A tyrosine on a short helix stood out at the binding site, with a phenylalanine a turn further along and a stretch of glycine-rich loop nearby. The target was an FeS cluster biogenesis domain-containing protein from Lacticaseibacillus, and the binder was a 93-residue minibinder. All structures here were computed, and every statement about binding rests on a prediction for the interface, not on a measurement.

Target: MELNVSAVAASRLAPMLHADKALILDINDGIGPYSRPSKTSGQAKFNLLILPRTNVPDVYDAHLDSPVGPVLIKSYTSGFFKAETELTVSGDHFAIVPGEPQLDPNVRLKFV

Starting binder: RRRRRRRLRELERALRRRGLPFNFDSDDPDEQFEAFINFVFILSRAPPGHRAALAGIFADALAEVEAAGASDDDDGFSDEEFAAAKDFIRRLR

Structure prediction before any mutation:
Amino acid sequence: MELNVSAVAASRLAPMLHADKALILDINDGIGPYSRPSKTSGQAKFNLLILPRTNVPDVYDAHLDSPVGPVLIKSYTSGFFKAETELTVSGDHFAIVPGEPQLDPNVRLKFV
Amino acid sequence: RRRRRRRLRELERALRRRGLPFNFDSDDPDEQFEAFINFVFILSRAPPGHRAALAGIFADALAEVEAAGASDDDDGFSDEEFAAAKDFIRRLR
């Protein structure tokens, strides 16, 4: 499984991804210690989480290969990521495109 | 001002005992059932094996909470919402 990452998104992420850091693309569905359920039914909302590699909860049990290294996911969310899916920058925030109704035009970055 | 719903707390504990750290903890208790419905939507898009496994864990946890007989007066999910939760999970299998 792969995730496209635009050149601009990769350039913003790379300085924050030291050898001891992990990158998680987390869906806000309530599963896991950093996930809060979305308020609106029918929405897939995501956070990018940067945290020490040693602190990765077991729920992030799969990954997407990417230009910035492995992007950890909850394995059951793999169906949201198609070949054309890309993590990019839109304005001052990250986004996941192309924009299906379930994909996220405003992905929040969190350090934990 | 909102307090954590008791039935939801028991469901979180039952899920955590089964290895699924589901978090209903939000400052807006009126959105807890809507959050569950959004989880059901997300799970409906999962690969069938993952969907069946997670739905099974939720079904077992919901049955445990129901068997424990939590008071209606203290229940965060209404009886109608709890019944709907069980039905949605059953349909995902």

At the start, binder residues 20 to 23 formed a loop along the target's Gly30, Ile31 and Gly32. The binder's second helix ran from the target's Lys39 to its Phe80, while the following loop and third helix met the tyrosine, Tyr76. All mutations were in the binder.

## Trial 1

Asparagine went in place of loop residue Leu20, which packed on target Ile31. The second helix took proline in place of Glu31 and leucine in place of Phe41, which had touched target Lys39 and target Gly42 and Gln102, respectively. The variant was predicted to bind far worse than the start and had no reliable pose. Proline may have disrupted the helix, though the other mutations also gave up hydrophobic surface.

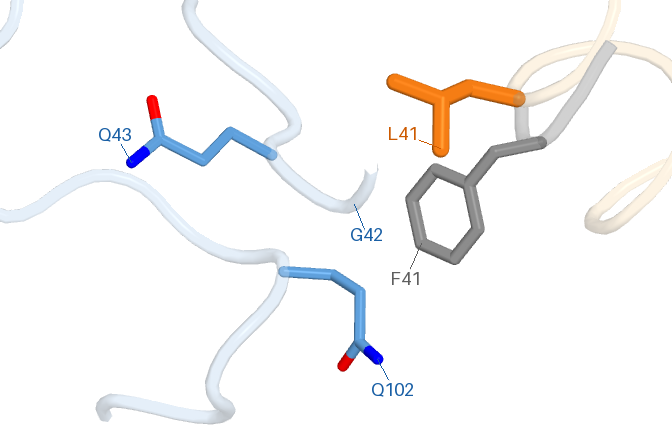
Leucine in place of Phe41, overlaid on the earlier pose near target Gly42, Gln43 and Gln102, with the old side chain gray, the new one orange and the target blue. Throughout, dashed lines are the polar contacts of just the one model drawn; the text goes by what most predictions agree on, which may be fewer bonds.

## Trial 2

Phenylalanine in place of Leu20, against target Ile31, came with tyrosine in place of Phe41, against target Gly42 and Gln102. Computed binding went down, and the binder's placement became uncertain. The ring at 20 may have been too bulky, or the hydroxyl at 41 poorly accommodated.

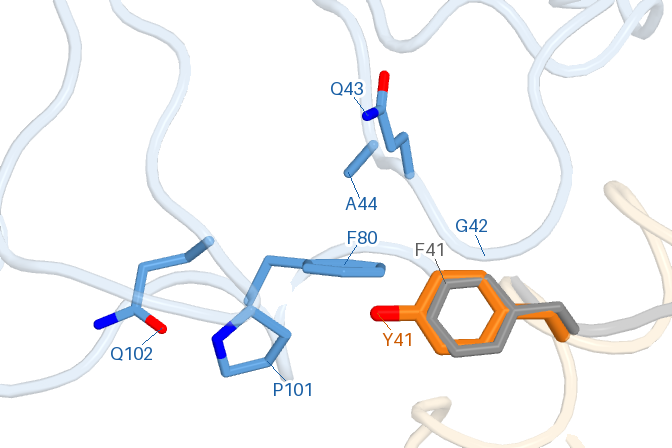
Tyrosine in place of Phe41, with target Gly42, Ala44, Phe80 and Gln102.

## Trial 3

The second helix received tyrosine in place of both Phe39, which touched target Asp29 and Ile31, and Ile42, which touched target Ile27, Asp29 and Phe80. This ranked far worse, with no dependable pose. Crowding, or the cost of burying hydroxyl groups, was a plausible cause.

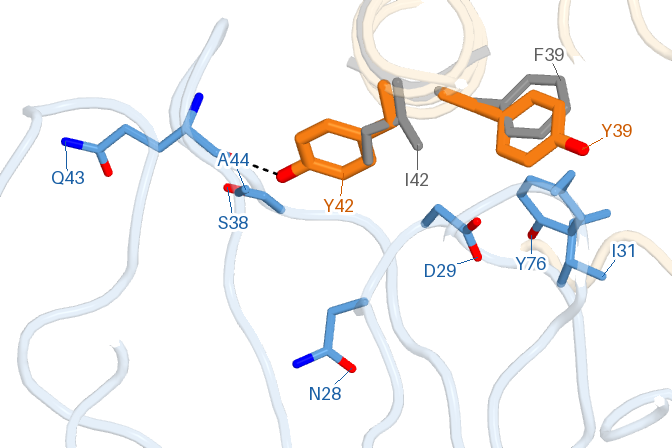
Tyrosines in place of Phe39 and Ile42, with target Asp29, Ile31, Ala44 and Tyr76.

## Trial 4

Alanine went in place of Glu34, which grazed target Lys39 and Ser41. Serine went in place of both Arg45, lying on target Phe80, and Ala46, lying on target Tyr76. The set was predicted to impair binding severely, and no trustworthy complex emerged. Small polar serines probably covered the two rings poorly.

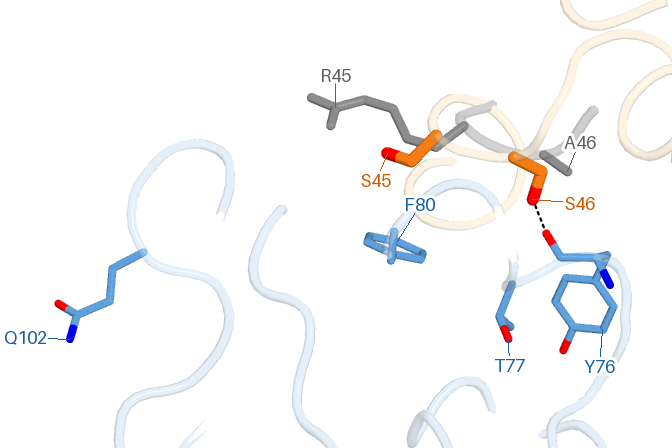
Serines in place of Arg45 and Ala46, with target Tyr76 and Phe80.

## Trial 5

Leucine went in place of Asn23, whose backbone hydrogen-bonded to that of target Gly30. With it came aspartate in place of Glu31, by target Lys39, and asparagine in place of Phe41, by target Gly42 and Gln102. The variant ranked worse and could not be placed reliably. Losing the ring at 41 may have mattered, and both aspartate and asparagine are weak helix formers.

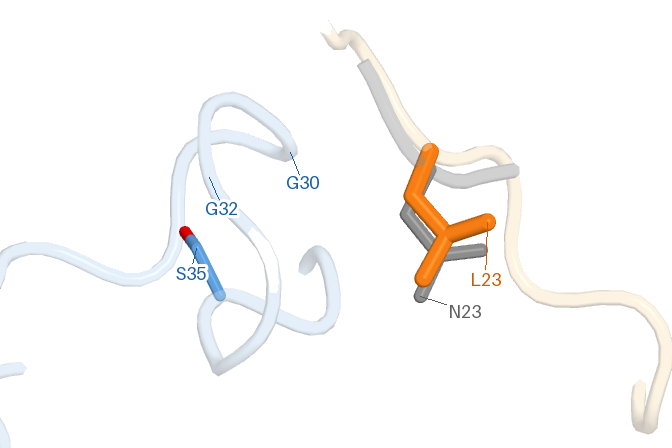
Leucine in place of Asn23, with target Gly30, Gly32 and Ser35.

## Trial 6

This trial put tyrosine in place of Phe22, on target Gly30 and Ile31, and tryptophan in place of Phe41, on target Gly42 and Gln102. Proline went in place of Asp73, a loop residue without steady target contact. The design was predicted to bind better and became the running best, carrying all three forward. Tyr22 kept the old contacts and Pro73 made no lasting ones, while Trp41 lay against target Gly42, Gln43, Ala44 and Phe80. The broad indole's reach was a likely contributor, though it was not tested alone.

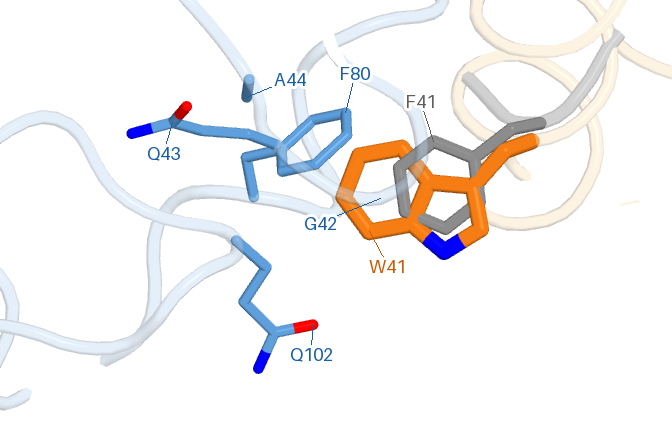
Tryptophan in place of Phe41, with target Gly42, Gln43, Ala44 and Phe80.

## Trial 7

Threonine went in place of Leu20, on target Ile31, and histidine in place of Asn23, which hydrogen-bonded to the backbone of target Gly30 and Gly32. The third helix took alanine in place of Leu54, on target Tyr76. Computed binding fell steeply from the running best, leaving no credible pose. Trimming two hydrophobic contacts at once may have been too costly.

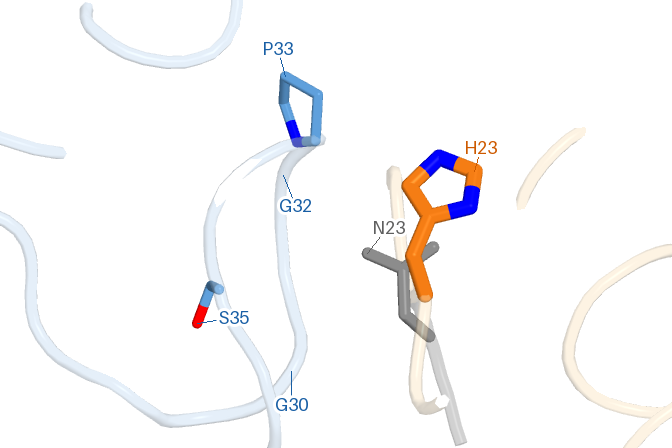
Histidine in place of Asn23, overlaid on the earlier pose near target Gly30, Gly32 and Pro33.

## Trial 8

Phenylalanine returned in place of Tyr22, on target Gly30 and Ile31. Tyrosine went in place of Glu31, which formed a salt bridge with target Lys39, and aspartate in place of Glu34, which brushed target Ser38 and Lys39. Predicted binding was about the same, so the running best stayed. All three kept their neighbors, although the salt bridge disappeared. Neither that bridge nor the hydroxyl at 22 seemed essential.

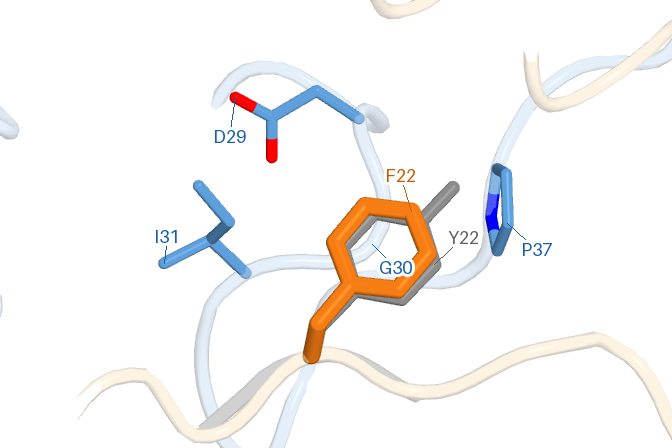
Phenylalanine in place of Tyr22, with target Gly30, Ile31 and Pro37.

## Trial 9

Tyrosine went in place of Ala35, which sat against target Pro37. The third helix took lysine in place of His50 and aspartate in place of Leu54; both had packed on target Tyr76, and the histidine also hydrogen-bonded to target Ser75. The variant ranked far worse, its pose unresolved. Charges probably suited the aromatic patch badly, and tyrosine may have overfilled the alanine's space.

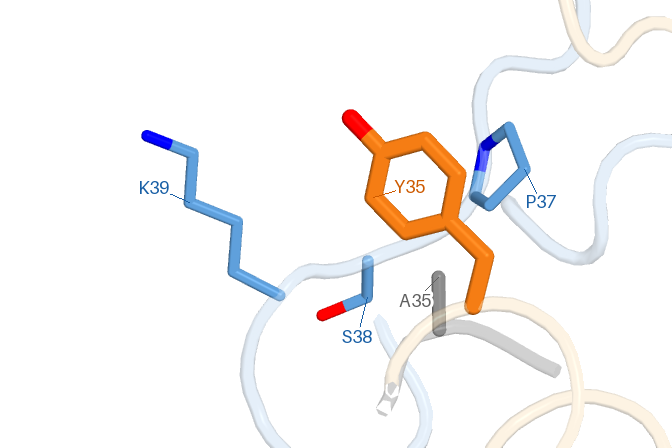
Tyrosine in place of Ala35, with target Pro37, Ser38 and Lys39.

## Trial 10

Isoleucine in place of Glu31, the salt-bridge partner of target Lys39, accompanied lysine in place of Ala35, beside target Pro37. The pair was predicted to weaken binding. Both new residues touched target Lys39, and the lysine still met Pro37. Elsewhere, binder Asp25 gained contact with target Arg36, while binder Asn23 lost hydrogen bonds to target Gly30 and Gly32. Removing a negative charge and adding a positive one beside a target lysine may have caused repulsion.

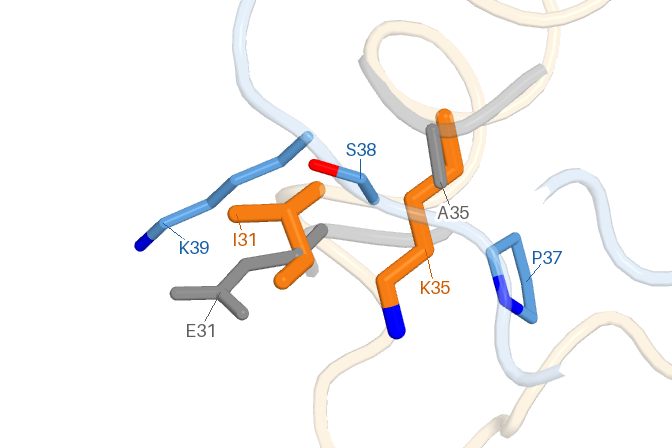
Isoleucine in place of Glu31 and lysine in place of Ala35, with target Pro37, Ser38 and Lys39.

## Trial 11

The mutations were valine in place of Tyr22, on target Gly30 and Ile31; tyrosine in place of Ile37, just reaching target Ser41; and leucine in place of Pro47, on target Tyr76. Computed binding dropped sharply, and the model offered no firm pose. Valine may have covered the target loop less well than a ring, and losing proline may have loosened the binder's own loop.

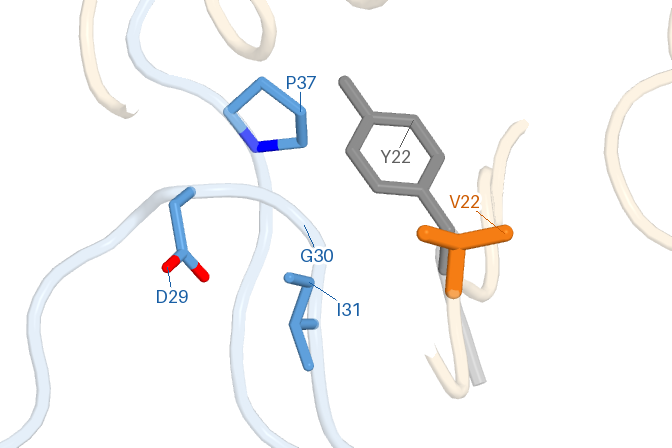
Valine in place of Tyr22, with target Gly30, Ile31 and Pro37.

## Trial 12

Serine went in place of Asn38, a second-helix residue hydrogen-bonded to the backbone of target Ser38, Thr40, Gly42 and Gln43. Methionine went in place of His50, the partner of target Ser75 and Tyr76. The variant was predicted to bind far worse and lacked a reliable pose. Serine was probably too short to reproduce the amide's bonds, and methionine could not supply the histidine's hydrogen bond.

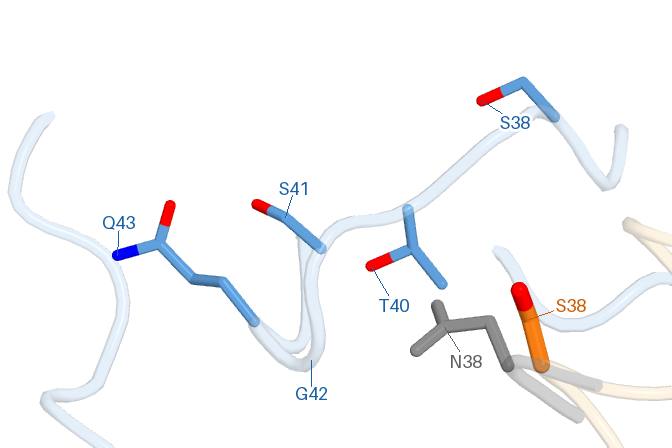
Serine in place of Asn38, with target Ser38, Thr40, Gly42 and Gln43.

## Trial 13

Valine went in place of Leu20, on target Ile31, and asparagine in place of Gln32, a second-helix residue with no steady target contact. The result ranked better, and both mutations entered the running best. Val20 still met target Ile31, and Asn32 formed no stable contact. Binder Trp41 exchanged target Gly42 for Leu103, binder Ile42 gained target Ala44, and binder Asn38 lost its packing on target Ser41 and its bond to Gln43. The helix seemed to have settled slightly differently, but the contacts did not clearly explain the gain.

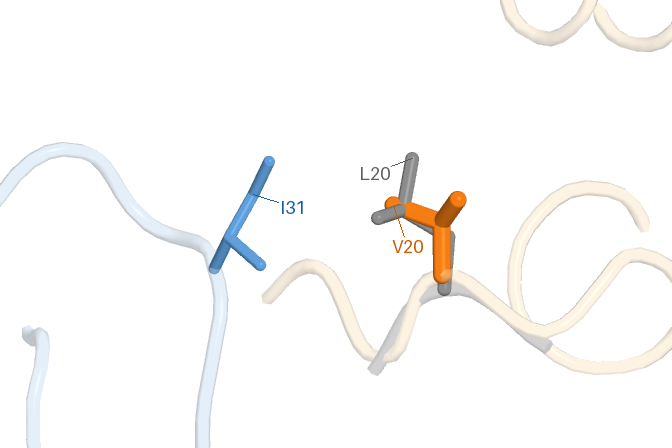
Valine in place of Leu20, with target Ile31.

## Trial 14

The binder's loop took serine in place of Asn23, which hydrogen-bonded to target Gly30 and Gly32, and phenylalanine in place of Asp25, which formed a salt bridge with target Lys39. Computed binding went up, making this the running best. Ser23 kept only the backbone-to-backbone bond with Gly30. Phe25 packed against target Arg36, Pro37 and Lys39, and its backbone hydrogen-bonded to Arg36. Rings pack well on proline and on the carbon chains of basic residues, which may have outweighed the lost salt bridge.

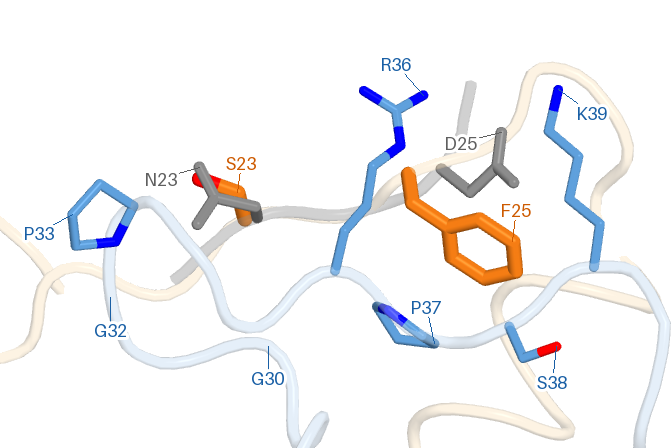
Serine in place of Asn23 and phenylalanine in place of Asp25, with target Gly30, Arg36, Pro37 and Lys39.

## Trial 15

Asparagine went in place of both Ser23, backbone-bonded to target Gly30, and Phe24, which had no consistent target contact. This was predicted to impair binding. Asn23 regained its bond to target Gly32 and Asn24 skimmed target Gly30 and Pro37, but binder Pro21 lost contact with target Val59. Phe24 may have supported the loop from within the binder, though the two mutations could not be separated.

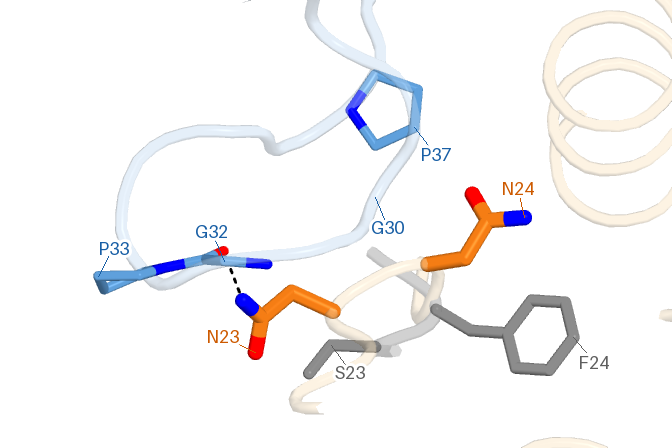
Asparagines in place of Ser23 and Phe24, with target Gly30, Gly32 and Pro37.

## Trial 16

Threonine went in place of Tyr22, on target Gly30 and Ile31, and leucine in place of Ile42, which nestled among target Ile27, Asp29, Ala44 and Phe80. The variant ranked far worse, with no convincing pose. As with valine earlier, position 22 may have missed its ring, and the pocket around 42 may have needed isoleucine's particular branching.

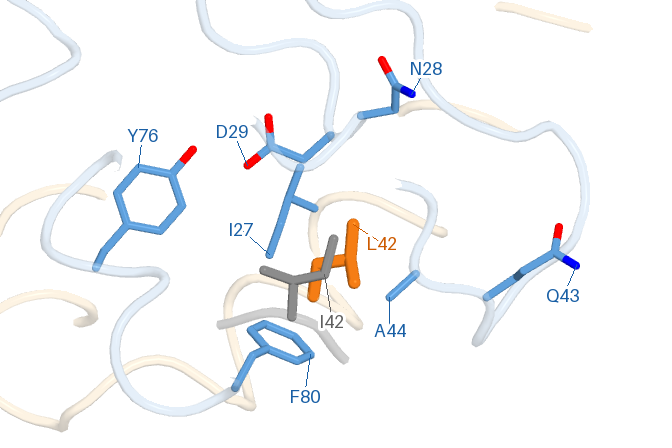
Leucine in place of Ile42, with target Ile27, Asp29, Ala44 and Phe80.

## What the target wanted

The overall best came from trial 14 and was predicted to bind far better than the start, in a confidently modelled complex. It carried Val20, Tyr22, Ser23, Phe25, Asn32, Trp41 and Pro73.

Final binder: RRRRRRRLRELERALRRRGVPYSFFSDDPDENFEAFINFVWILSRAPPGHRAALAGIFADALAEVEAAGASDPDDGFSDEEFAAAKDFIRRLR

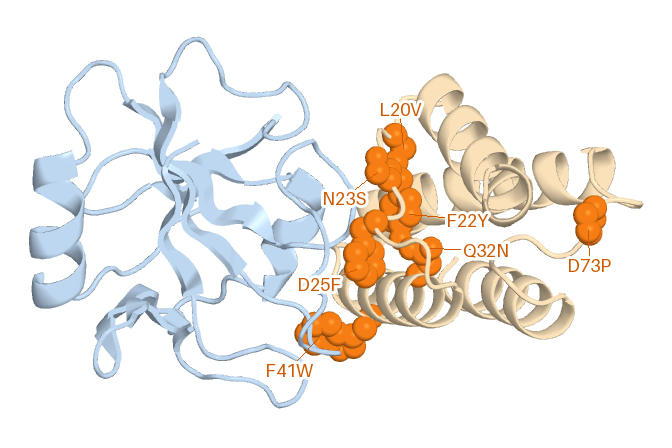
The final complex, with the target pale blue, the binder pale orange and side chains that differ from the start as orange spheres.

Because mutations always came in groups, each preference remained an inference. In the binder's loop, the predictions favored a compact hydrophobic residue at 20 and an aromatic ring at 22 against target Ile31, backbone hydrogen bonds from 21 and 23 to target Gly32 and Gly30, and phenylalanine at 25 over target Arg36, Pro37 and Lys39.

Along the second helix, they favored a small residue at 35 beside target Pro37, asparagine at 38 to bond with the target's backbone, and phenylalanine at 39 on target Asp29 and Ile31. Tryptophan at 41, isoleucine at 42 and arginine at 45 enclosed target Phe80, with the arginine also forming a salt bridge to target Glu100. Binder Ala46, Pro47, His50 and Leu54 covered target Tyr76, and the histidine hydrogen-bonded to target Ser75.

The predictions argued against polar or bulky residues at 20, losing the rings at 22, 24 or 41, enlarging 35, shortening 38, reshaping 42, and adding charge around target Tyr76. Overall, they favored close hydrophobic and aromatic packing, backed by hydrogen bonds, over salt bridges to target Lys39.